User: The target is a DUF4298 domain-containing protein from Pasteurellaceae, possibly just one domain of it. Where does this antibody Fv sit on it?

Target: MQLKIQCMQDSYDKLLKILPLLIKDPSRLTEAKQLVQQLDEFYQSSEWLELYDRSEEFNIDTRGNYSVLSEDAIWNVLSEFDRLTSISKRDV

Starting Fv: VH: QVQLQESGAEVMKPGASVKISCKATGYDITGYGLEWVKQRPGHGLEWIGEIALQFGSIYYNEKFKGKATFTADTSSNTAYMQLSSLTSEDSAVYYCARFSKSDDYWGQGTTLTVSS VL: DIELTQSPATLSVTPGDSVSLSCRASQSVGSSLHWYQQKSHESPRLLIKYESTRASGIPSRFSGSGSGTDFTLSINSVETEDFGMYFCQQLNDVVFTFGGGTKLEIK

Folding the sequences together gives this model.
């Protein structure tokens, strides 16, 4: 359980690093989409809700970022991804 | 308790500039996007734009580019919107808002009156 | 920009009536359509998020339905506290937009 949460946190942290690069470097889009899909599947799962309710039981290394078990961290990053890709659709 | 507290009502002359503040309590503004919305009688609600401090992003509705400028002071947990070159069409109530998955939070609104 | 057209502009009803408010989008917004109530001299209050999900503390007499371009807010057995303005909002595009509103008023 804790290892799975840390894997999701690592994916979230990586997506945060990739997002500012997407407008200038569209080659990162495939990687970003894979991370988004992984995080979205986790966030939509009943497992996420259970882990959220028990979030204080876990010791996750967030590396200074928001936790994927916070209420809106995943929602916020997915929302930003959607906005960035909507801008890109007009140009590609 | 998440709350957004806006600055008080303003009466301004055409051509002036105004800066409206939105102080957040109960959360860190660096974790969420903050929206600005204009409301005029007969014109409904218009989205002005968003400042998303977590991602270093600012998005303006094209209609308000050059009119509105967003800034923030993270040490005071306060966002700002400056409106420049005021005209009577800028007379409105201005809201700051935070959208999230389950709930939204809105400031109480700032009434701006632009008159000679 | 995505236009949201609300109808009717005004509904005059008696408390206890059931009503439906319409919001139509100029292009698909998927499920990213939200409903707000605004009473006189107050800030907007979220009623429904993502077409059908009630916000915290919203009574079950409020319900939302629809998808894509056609959405409905239903109020089953209107209470006196429900009179005011109702707006739809879309968050599916770079530019967020609101409908023009429906005024729910006492007959």
């Amino acid at each position: 359980m804790q290892l799975k949460i840390q894997c999701m946190q690592d994916s979230y942290d990586k997506l945060l690093k990739i997002l500012p690069l997407l407008i200038k470097d569209p080659s990162r889009l495939t990687e970003a989409k894979q991370l988004v899909q992984q995080l979205d599947e986790f966030y939509q799962s009943s497992e996420w809700l259970e882990l959220y309710d028990r979030s204080e039981e876990f010791n996750i290394d967030t590396r200074g970022n928001y936790s994927v078990l916070s209420e809106d961290a995943i929602w916020n990053v997915l929302s930003e991804f959607d906005r960035l890709t909507s801008i890109s659709k007009r140009d590609v | 308790q998440v709350q957004l507290q806006e600055s008080g009502a303003e009466v301004m002359k055409p051509g002036a500039s105004v800066k409206i503040s939105c102080k957040a309590t109960g959360y860190d503004i660096t974790g969420y996007g903050l929206e600005w919305v204009k409301q005029r009688p007969g014109h409904g609600l218009e989205w002005i734009g968003e400042i998303a401090l977590q991602f270093g992003s600012i998005y303006y509705n094209e209609k308000f580019k050059g009119k509105a400028t967003f800034t923030a002071d993270t040490s005071s947990n306060t966002a700002y919107m400056q409106l420049s070159s005021l005209t009577s069409e800028d007379s409105a109530v201005y809201y700051c808002a935070r959208f999230s998955k389950s709930d939204d939070y809105w400031g109480q609104g700032t009434t701006l009156t632009v008159s000679s | 920009d995505i236009e949201l057209t609300q109808s009717p502009a005004t509904l005059s009803v008696t408390p206890g009536d059931s009503v439906s408010l319409s919001c139509r989008a100029s292009q698909s917004v998927g499920s990213s359509l939200h409903w707000y109530q605004q009473k006189s001299h107050e800030s907007p209050r979220l009623l429904i998020k993502y077409e059908s999900t009630r916000a915290s503390g919203i009574p079950s007499r409020f319900s939302g339905s629809g998808s894509g371009t056609d959405f409905t807010l239903s109020i089953n057995s209107v209470e006196t506290e429900d009179f005011g303005m109702y707006f739809c909002q879309q968050l599916n595009d770079v530019v967020f937009t609101f409908g023009g509103g429906t005024k729910l008023e006492i007959k």

Model: It covers a mostly helical site, with acidic Asp72 and Glu80, polar Asn76, basic Arg83, and hydrophobic Leu16 and Trp75. All structures here are predictions, and effects on binding are computed from their interfaces rather than measured.

Binder residues carry VH or VL, unmarked residues are the target's, and numbering is sequential along each chain. Each mutant is compared with the template, the best design so far.

User: What does VH Lys101Arg + VH Asp104Asn + VL Val94Leu do?

Model: It scores below the starting template. In CDR-H3, VH Arg101 touches Tyr43, Trp75 and Asp72 as lysine does, and VH 104 still has no steady contact. VH Tyr32 loses its hydrogen bond to Asp72 and VL Phe96 leaves Arg83, which may explain the decline.

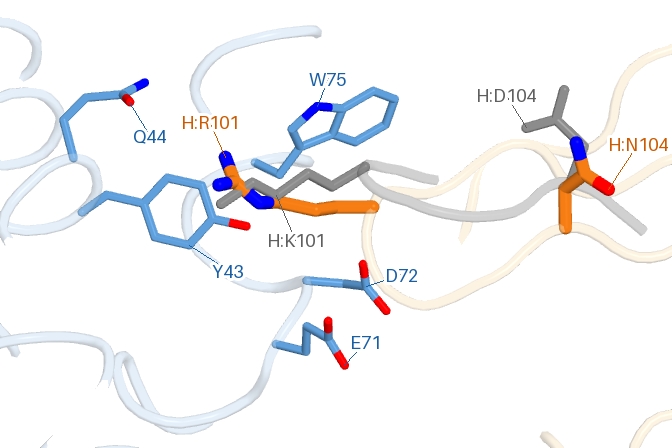
VH Lys101Arg + VH Asp104Asn with Tyr43, Asp72 and Trp75; old side chains are gray, new ones orange and target residues blue. In every panel, a dashed line is a polar contact in that particular model; a bond that most other predictions lack is treated as absent in the text.

User: And VH Ser57Asn + VH Tyr59Asp + VL Phe96Tyr?

Model: Predicted binding is far worse, with no reliable placement of the Fv. In the template's CDR-H2, VH Ser57 and VH Tyr59 both hydrogen-bond to Glu80. Aspartate would remove a packing ring and could repel that acid.

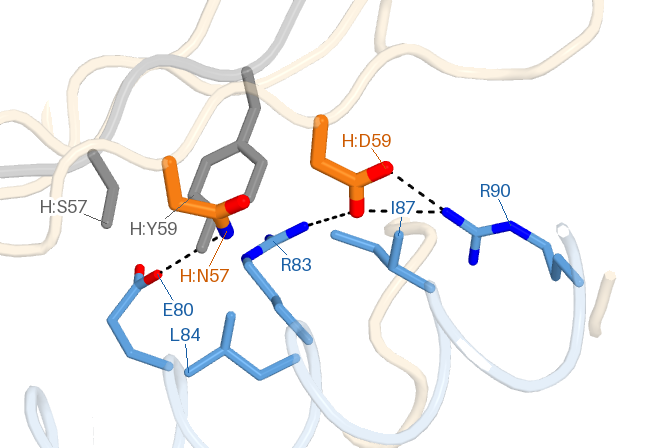
VH Tyr59Asp + VH Ser57Asn with Glu80, Arg83 and Ile87.

User: What about VH Thr30Gln + VH Lys101Arg + VH Ser102Phe?

Model: The modelled interface improves, making this the template. Where serine only grazes Glu71, VH Phe102 lies against Trp48, Leu49, Tyr52 and Glu71. VH Arg101 adds Trp48 packing and a hydrogen bond to the Tyr43 backbone, while VH 30 gives up its bond to Tyr66. Covering the hydrophobic patch plausibly helps, though no substitution is isolated.

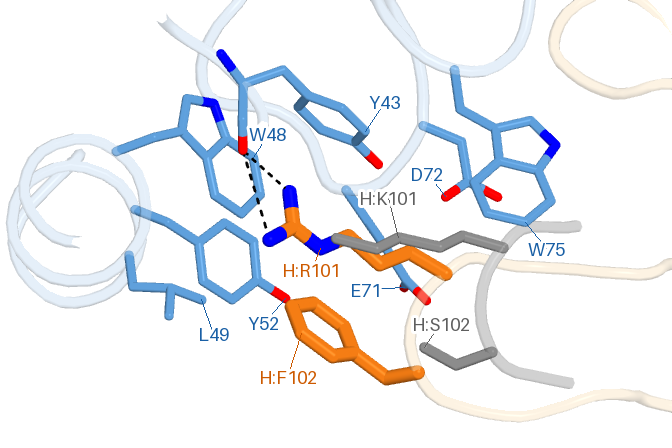
VH Lys101Arg + VH Ser102Phe with Tyr43, Trp48, Leu49 and Tyr52.

User: How does VH Ser100Gly + VL Ser32Tyr + VL Val94Leu fare?

Model: It scores below the template. Glycine removes the VH Ser100 hydroxyl and the hydrogen bond to Asp72, and may loosen CDR-H3. VL Tyr32 only skims the target. New contacts from VL Leu94 to Ser86 and VH Arg98 to Asp72 apparently fail to compensate.

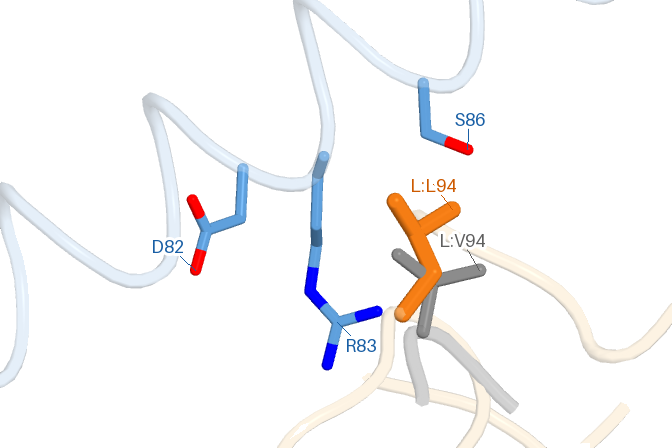
VL Val94Leu with Asp82, Arg83 and Ser86.

User: And VH Gly31Gln + VH Tyr59Phe + VH Ser100Pro?

Model: This mutant is predicted to bind far worse, and its position is too uncertain to assign contacts. Removing the hydroxyls that serve Glu80 at VH 59 and Asp72 at VH 100 is a possible cause.

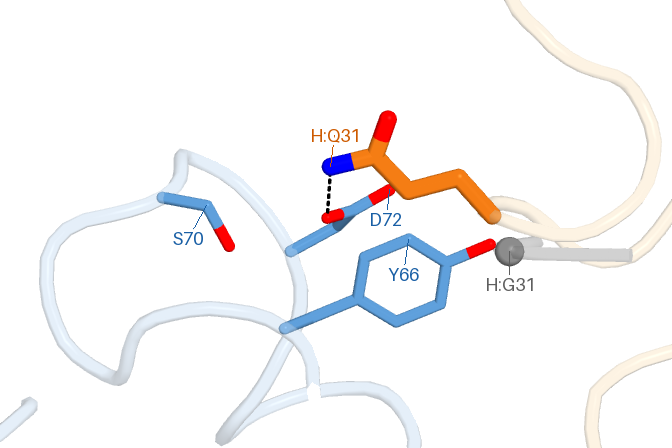
VH Gly31Gln with Tyr66, Ser70 and Asp72.

User: What happens with VH Gly31Asp + VH Ala52Arg + VH Phe99Leu?

Model: The modelled interface deteriorates. VH Asp31 gains a hydrogen bond to Tyr66, and VH Arg52 bonds to Asn76 and Ser79. However, the arginine also approaches Arg83, and repulsion may outweigh those gains. VH 99 stays marginal.

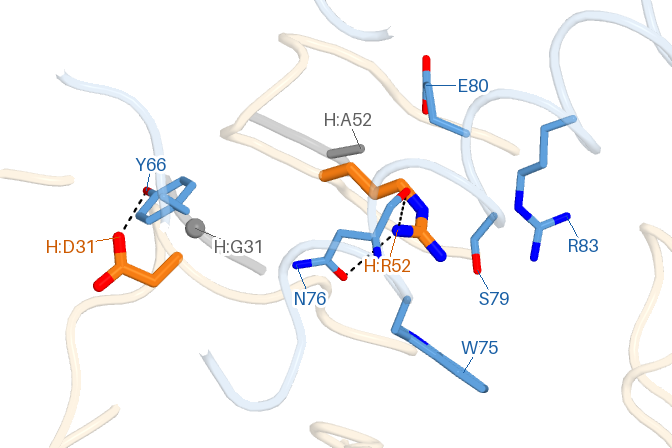
VH Gly31Asp + VH Ala52Arg with Tyr66, Asn76, Ser79 and Arg83.

User: What about VH Ala52Leu + VL Asn92Tyr?

Model: It scores above the template and replaces it. Alanine hardly reaches the target, whereas VH Leu52 rests on Asn76, apparently filling space without adding charge. VH Gln54 gains a hydrogen bond to Asn76, and VH Arg98 a salt bridge to Glu71. VL Tyr92 makes no lasting contact, so its contribution is unclear.

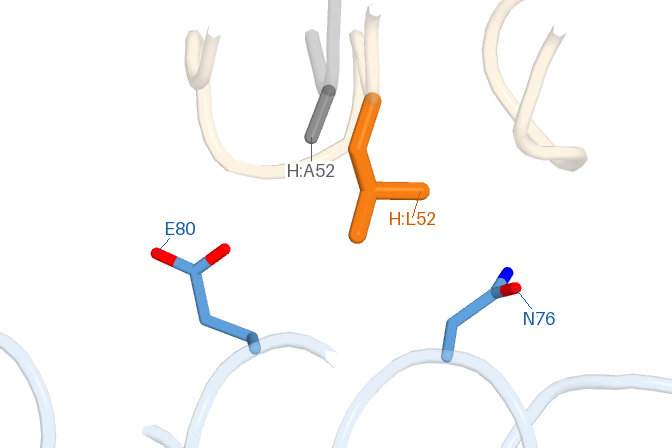
VH Ala52Leu with Asn76 and Glu80.

User: And VH Tyr32Gly + VH Glu50Ala + VH Tyr59Phe?

Model: The modelled interface deteriorates sharply. Each substitution removes something: packing on Asp72 at VH 32, the Arg83 salt bridge at VH 50, and the Glu80 hydrogen bond at VH 59. VH Phe59 still meets Arg83, but no longer Glu80 or Ile87.

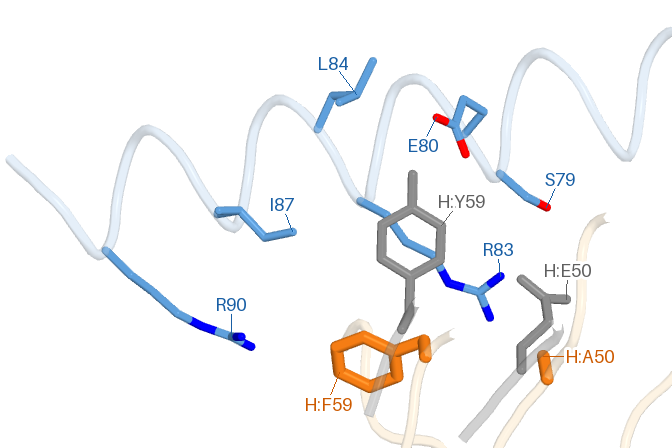
VH Tyr59Phe + VH Glu50Ala with Glu80, Arg83 and Ile87.

User: How does VH Tyr32His + VH Ser57Glu + VH Tyr59Leu compare?

Model: It scores far below the template, without a dependable docked structure. The hydroxyl partners of Glu80 become an acid and a hydrocarbon, probably trading hydrogen bonds for repulsion.

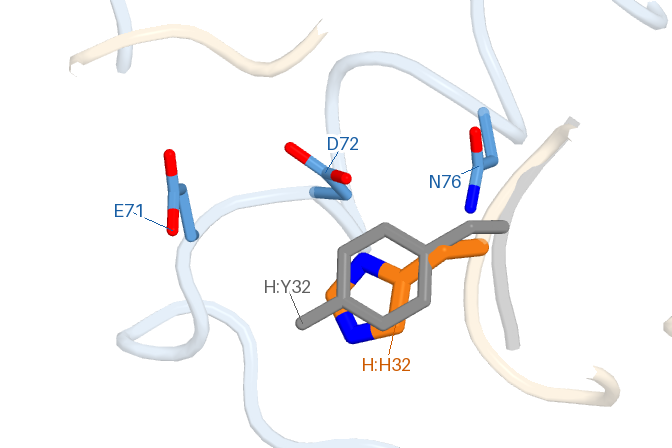
VH Tyr32His with Glu71, Asp72 and Asn76.

User: What does VH Gly33Ile + VL Ser32Tyr + VL Val94Leu do?

Model: It is predicted to bind better and becomes the template. In CDR-H1, VH Ile33 presses against Asn76, which glycine scarcely reaches, and VH Leu52 shifts to Glu80. VL Tyr32 now meets Lys89, while VL Leu94 keeps valine's contacts. Both VL substitutions also appear in the lower-scoring VH Ser100Gly mutant, so their effect may depend on context, or the isoleucine may drive this gain.

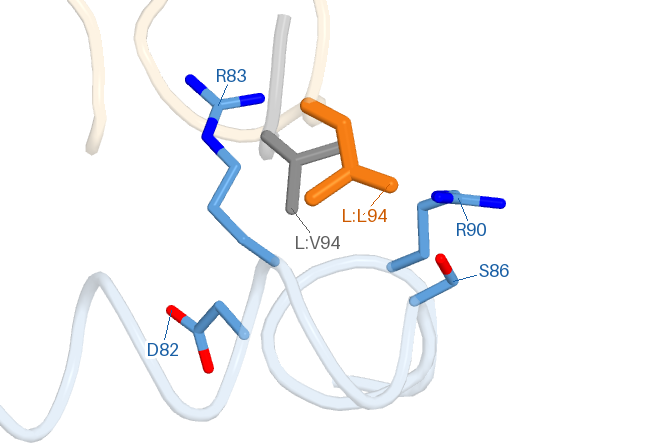
VL Val94Leu with Asp82, Arg83, Ser86 and Arg90.

User: And VH Tyr32Pro + VH Phe55Trp + VH Tyr59Phe?

Model: Much worse binding is predicted. VH Pro32 and VH Trp55 keep their predecessors' packing partners, but VH Phe59 cannot hydrogen-bond to Glu80. Bonds from VH Gln54 to Tyr12 and VH Ser100 to Asp72 also disappear, suggesting that the retained packing cannot make up for a disturbed polar network.

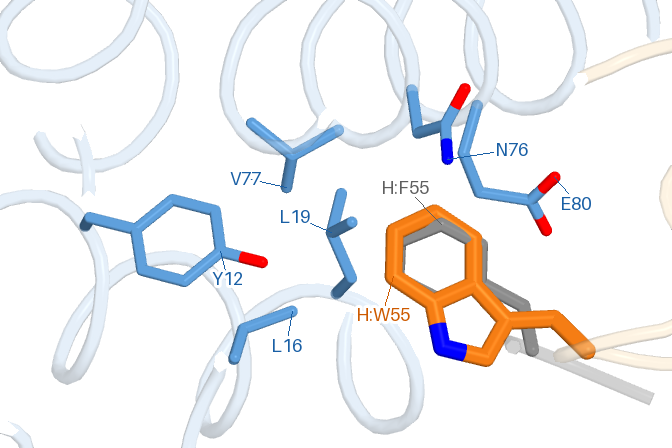
VH Phe55Trp with Leu16, Asn76, Val77 and Glu80.

User: What about VH Glu50Tyr + VH Phe55Trp + VH Arg101Glu?

Model: This scores far below the template, and no trustworthy arrangement emerges. Tyrosine cannot form the salt bridge to Arg83, and VH Glu101 would put negative charge beside Glu71 and Asp72. Either could contribute.

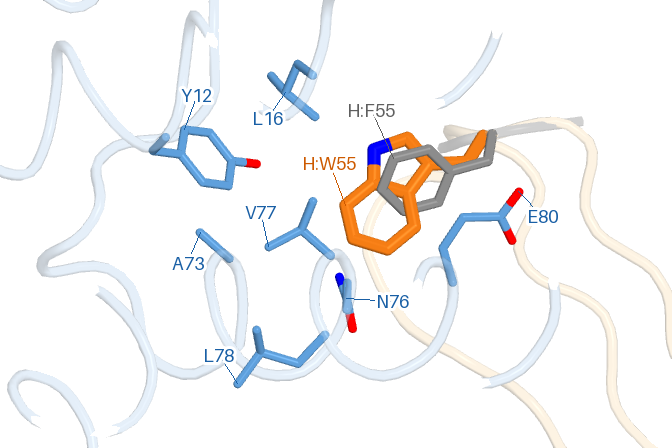
VH Phe55Trp, laid onto the template's pose, with Leu16, Val77 and Glu80.

User: How does VH Gly31Ile + VH Glu50Tyr + VL Leu91Asp fare?

Model: It is predicted to bind worse. VH Ile31 preserves the backbone bond to Asn76, but VH Tyr50 only brushes Arg83, forfeiting the salt bridge. VL Asp91 trades a backbone bond to Lys89 for contact with Trp75, probably a poor neighbour for a carboxylate.

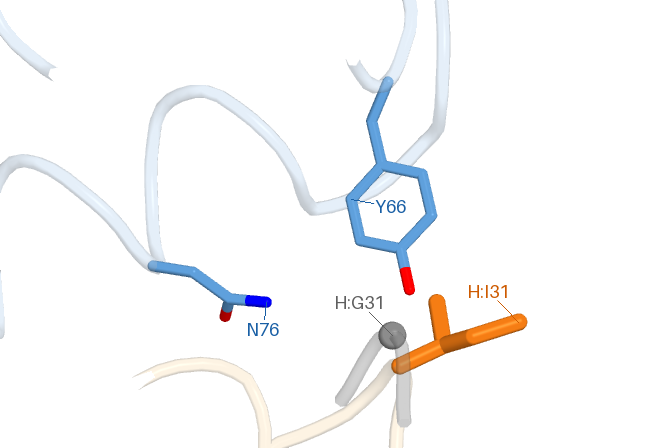
VH Gly31Ile with Tyr66 and Asn76.

User: And VH Ser100Glu + VH Phe102Trp + VL Tyr92Pro?

Model: The modelled interface deteriorates greatly. VH Glu100 replaces a hydrogen bond with likely repulsion from Glu71 and Asp72. VH Trp102 keeps Trp48 but loses Leu49, Tyr52 and Glu71, so the larger ring covers less of the patch here. VL Pro92 has no steady contact.

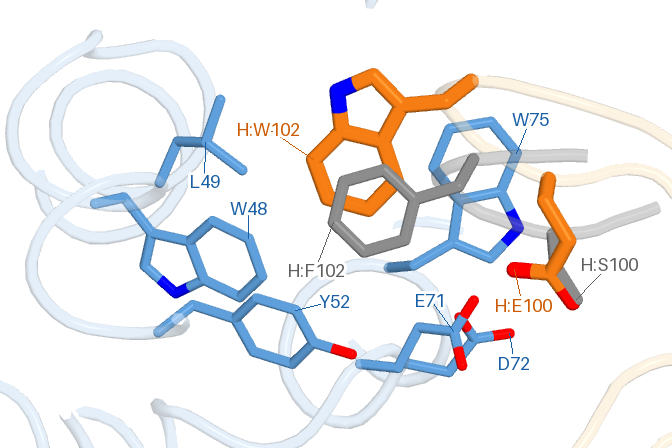
VH Phe102Trp + VH Ser100Glu with Trp48, Tyr52, Glu71 and Asp72.

User: What happens with VH Gln30Asn + VH Phe99Tyr + VL Leu94Asn?

Model: It scores about level with the template, which stays. Both VH positions remain peripheral. In CDR-L3, VL Asn94 loses leucine's packing but keeps the backbone bond to Arg83, suggesting that this side chain matters little.

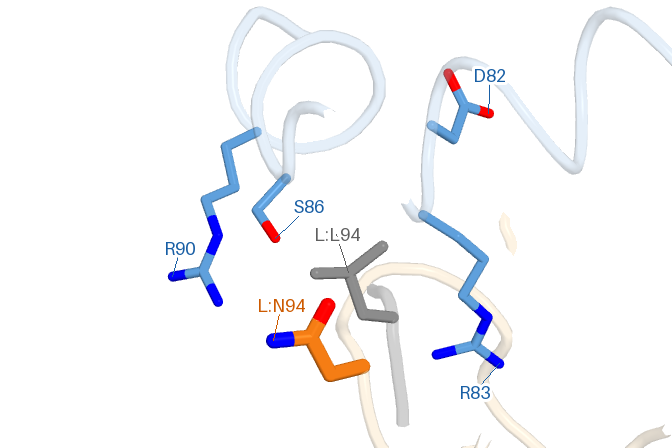
VL Leu94Asn with Asp82, Arg83 and Ser86.

User: And VH Gly31Lys + VH Leu52Asp + VL Tyr92Phe?

Model: Predicted binding is worse. VH Lys31 adds contact with Tyr66, and VL Phe92 has no steady partner. The likelier problem is VH Asp52, which exchanges packing on Ser79 and Glu80 for a like charge near Glu80.

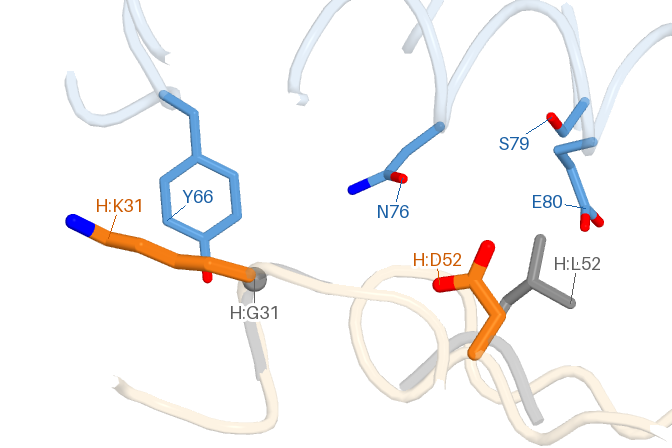
VH Gly31Lys + VH Leu52Asp with Tyr66, Ser79 and Glu80.

User: What about VH Glu50Asp + VH Phe55Arg + VL Tyr92Arg?

Model: The mutant scores far below the template. VH Asp50 keeps the Arg83 salt bridge, and VH Arg55 gains one with Glu80, but loses phenylalanine's contacts with Asn76 and Val77. VH Gln54 also releases Tyr12. Placing a charge against hydrophobic Leu16 may cost more than the new pairing returns.

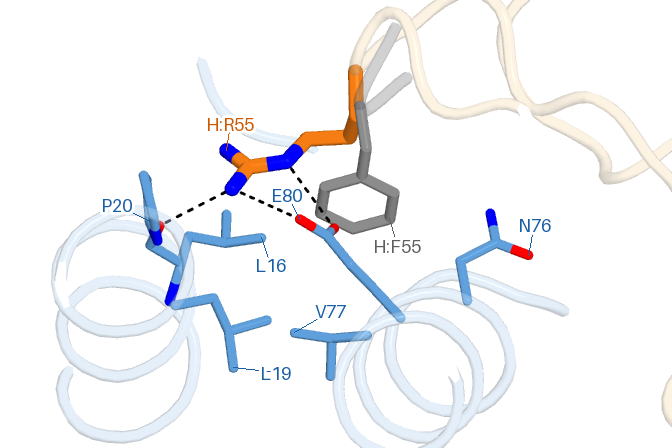
VH Phe55Arg with Leu16, Val77 and Glu80.

User: How does VH Glu50Gln + VH Gln54Lys + VL Tyr32Phe compare?

Model: It is predicted to bind far worse. VH Gln50 reduces the Arg83 salt bridge to a hydrogen bond, and VH Lys54 stays on Tyr66 but loses the bonds to Tyr12 and Asn76. VL Phe32 still meets Lys89, so the VH substitutions seem the likelier causes.

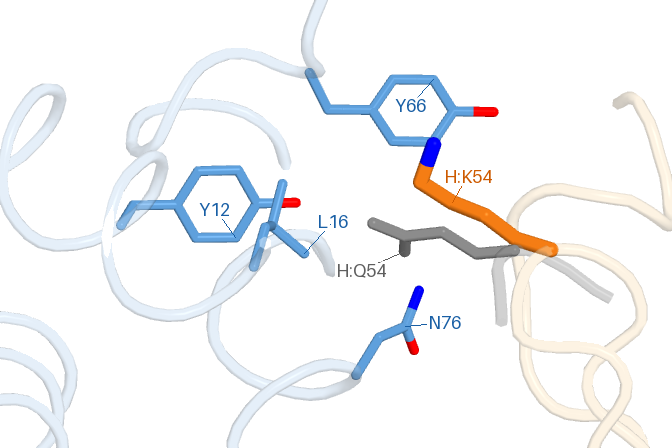
VH Gln54Lys with Tyr12, Tyr66 and Asn76.

User: Which design is best overall?

Model: The current template, which scores far above the start and has a confidently predicted interface. It carries VH Thr30Gln + VH Gly33Ile + VH Ala52Leu + VH Lys101Arg + VH Ser102Phe + VL Ser32Tyr + VL Asn92Tyr + VL Val94Leu.

Final Fv: VH: QVQLQESGAEVMKPGASVKISCKATGYDIQGYILEWVKQRPGHGLEWIGEILLQFGSIYYNEKFKGKATFTADTSSNTAYMQLSSLTSEDSAVYYCARFSRFDDYWGQGTTLTVSS VL: DIELTQSPATLSVTPGDSVSLSCRASQSVGSYLHWYQQKSHESPRLLIKYESTRASGIPSRFSGSGSGTDFTLSINSVETEDFGMYFCQQLYDLVFTFGGGTKLEIK

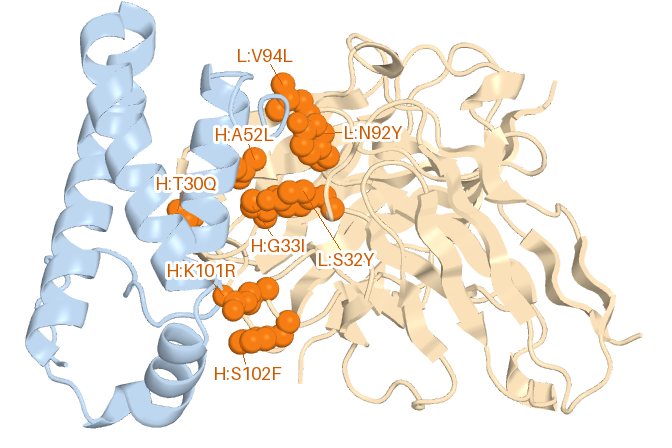
The whole final complex, with the target pale blue, the binder pale orange and side chains that differ from the start as orange spheres.

User: What does this target want from a binder?

Model: The predictions favor hydrophobic packing around a preserved polar network, though substitutions come in groups, so individual roles are inferred. For packing, they favor VH Phe102 on Trp48, Leu49 and Tyr52, VH Arg101 along Tyr43, VH Phe55 on Leu16 and Val77, and aliphatic side chains at VH 33 and VH 52 near Asn76 and Glu80.

The favored network has hydroxyls at VH 57 and VH 59 for Glu80, VH Glu50 for Arg83, VH Gln54 for Tyr12 and Asn76, and VH Ser100 for Asp72. VL adds a ring at VL 32 against Lys89 and backbone bonds from VL 91 and VL 94.

The predictions disfavor acids facing Glu71, Asp72 or Glu80, either charge at VH 52, and tryptophan in place of VH Phe55 or VH Phe102. Every mutant replacing VH Gly31 or VH Glu50 scores below its template, and every one replacing VH Tyr59 scores far below.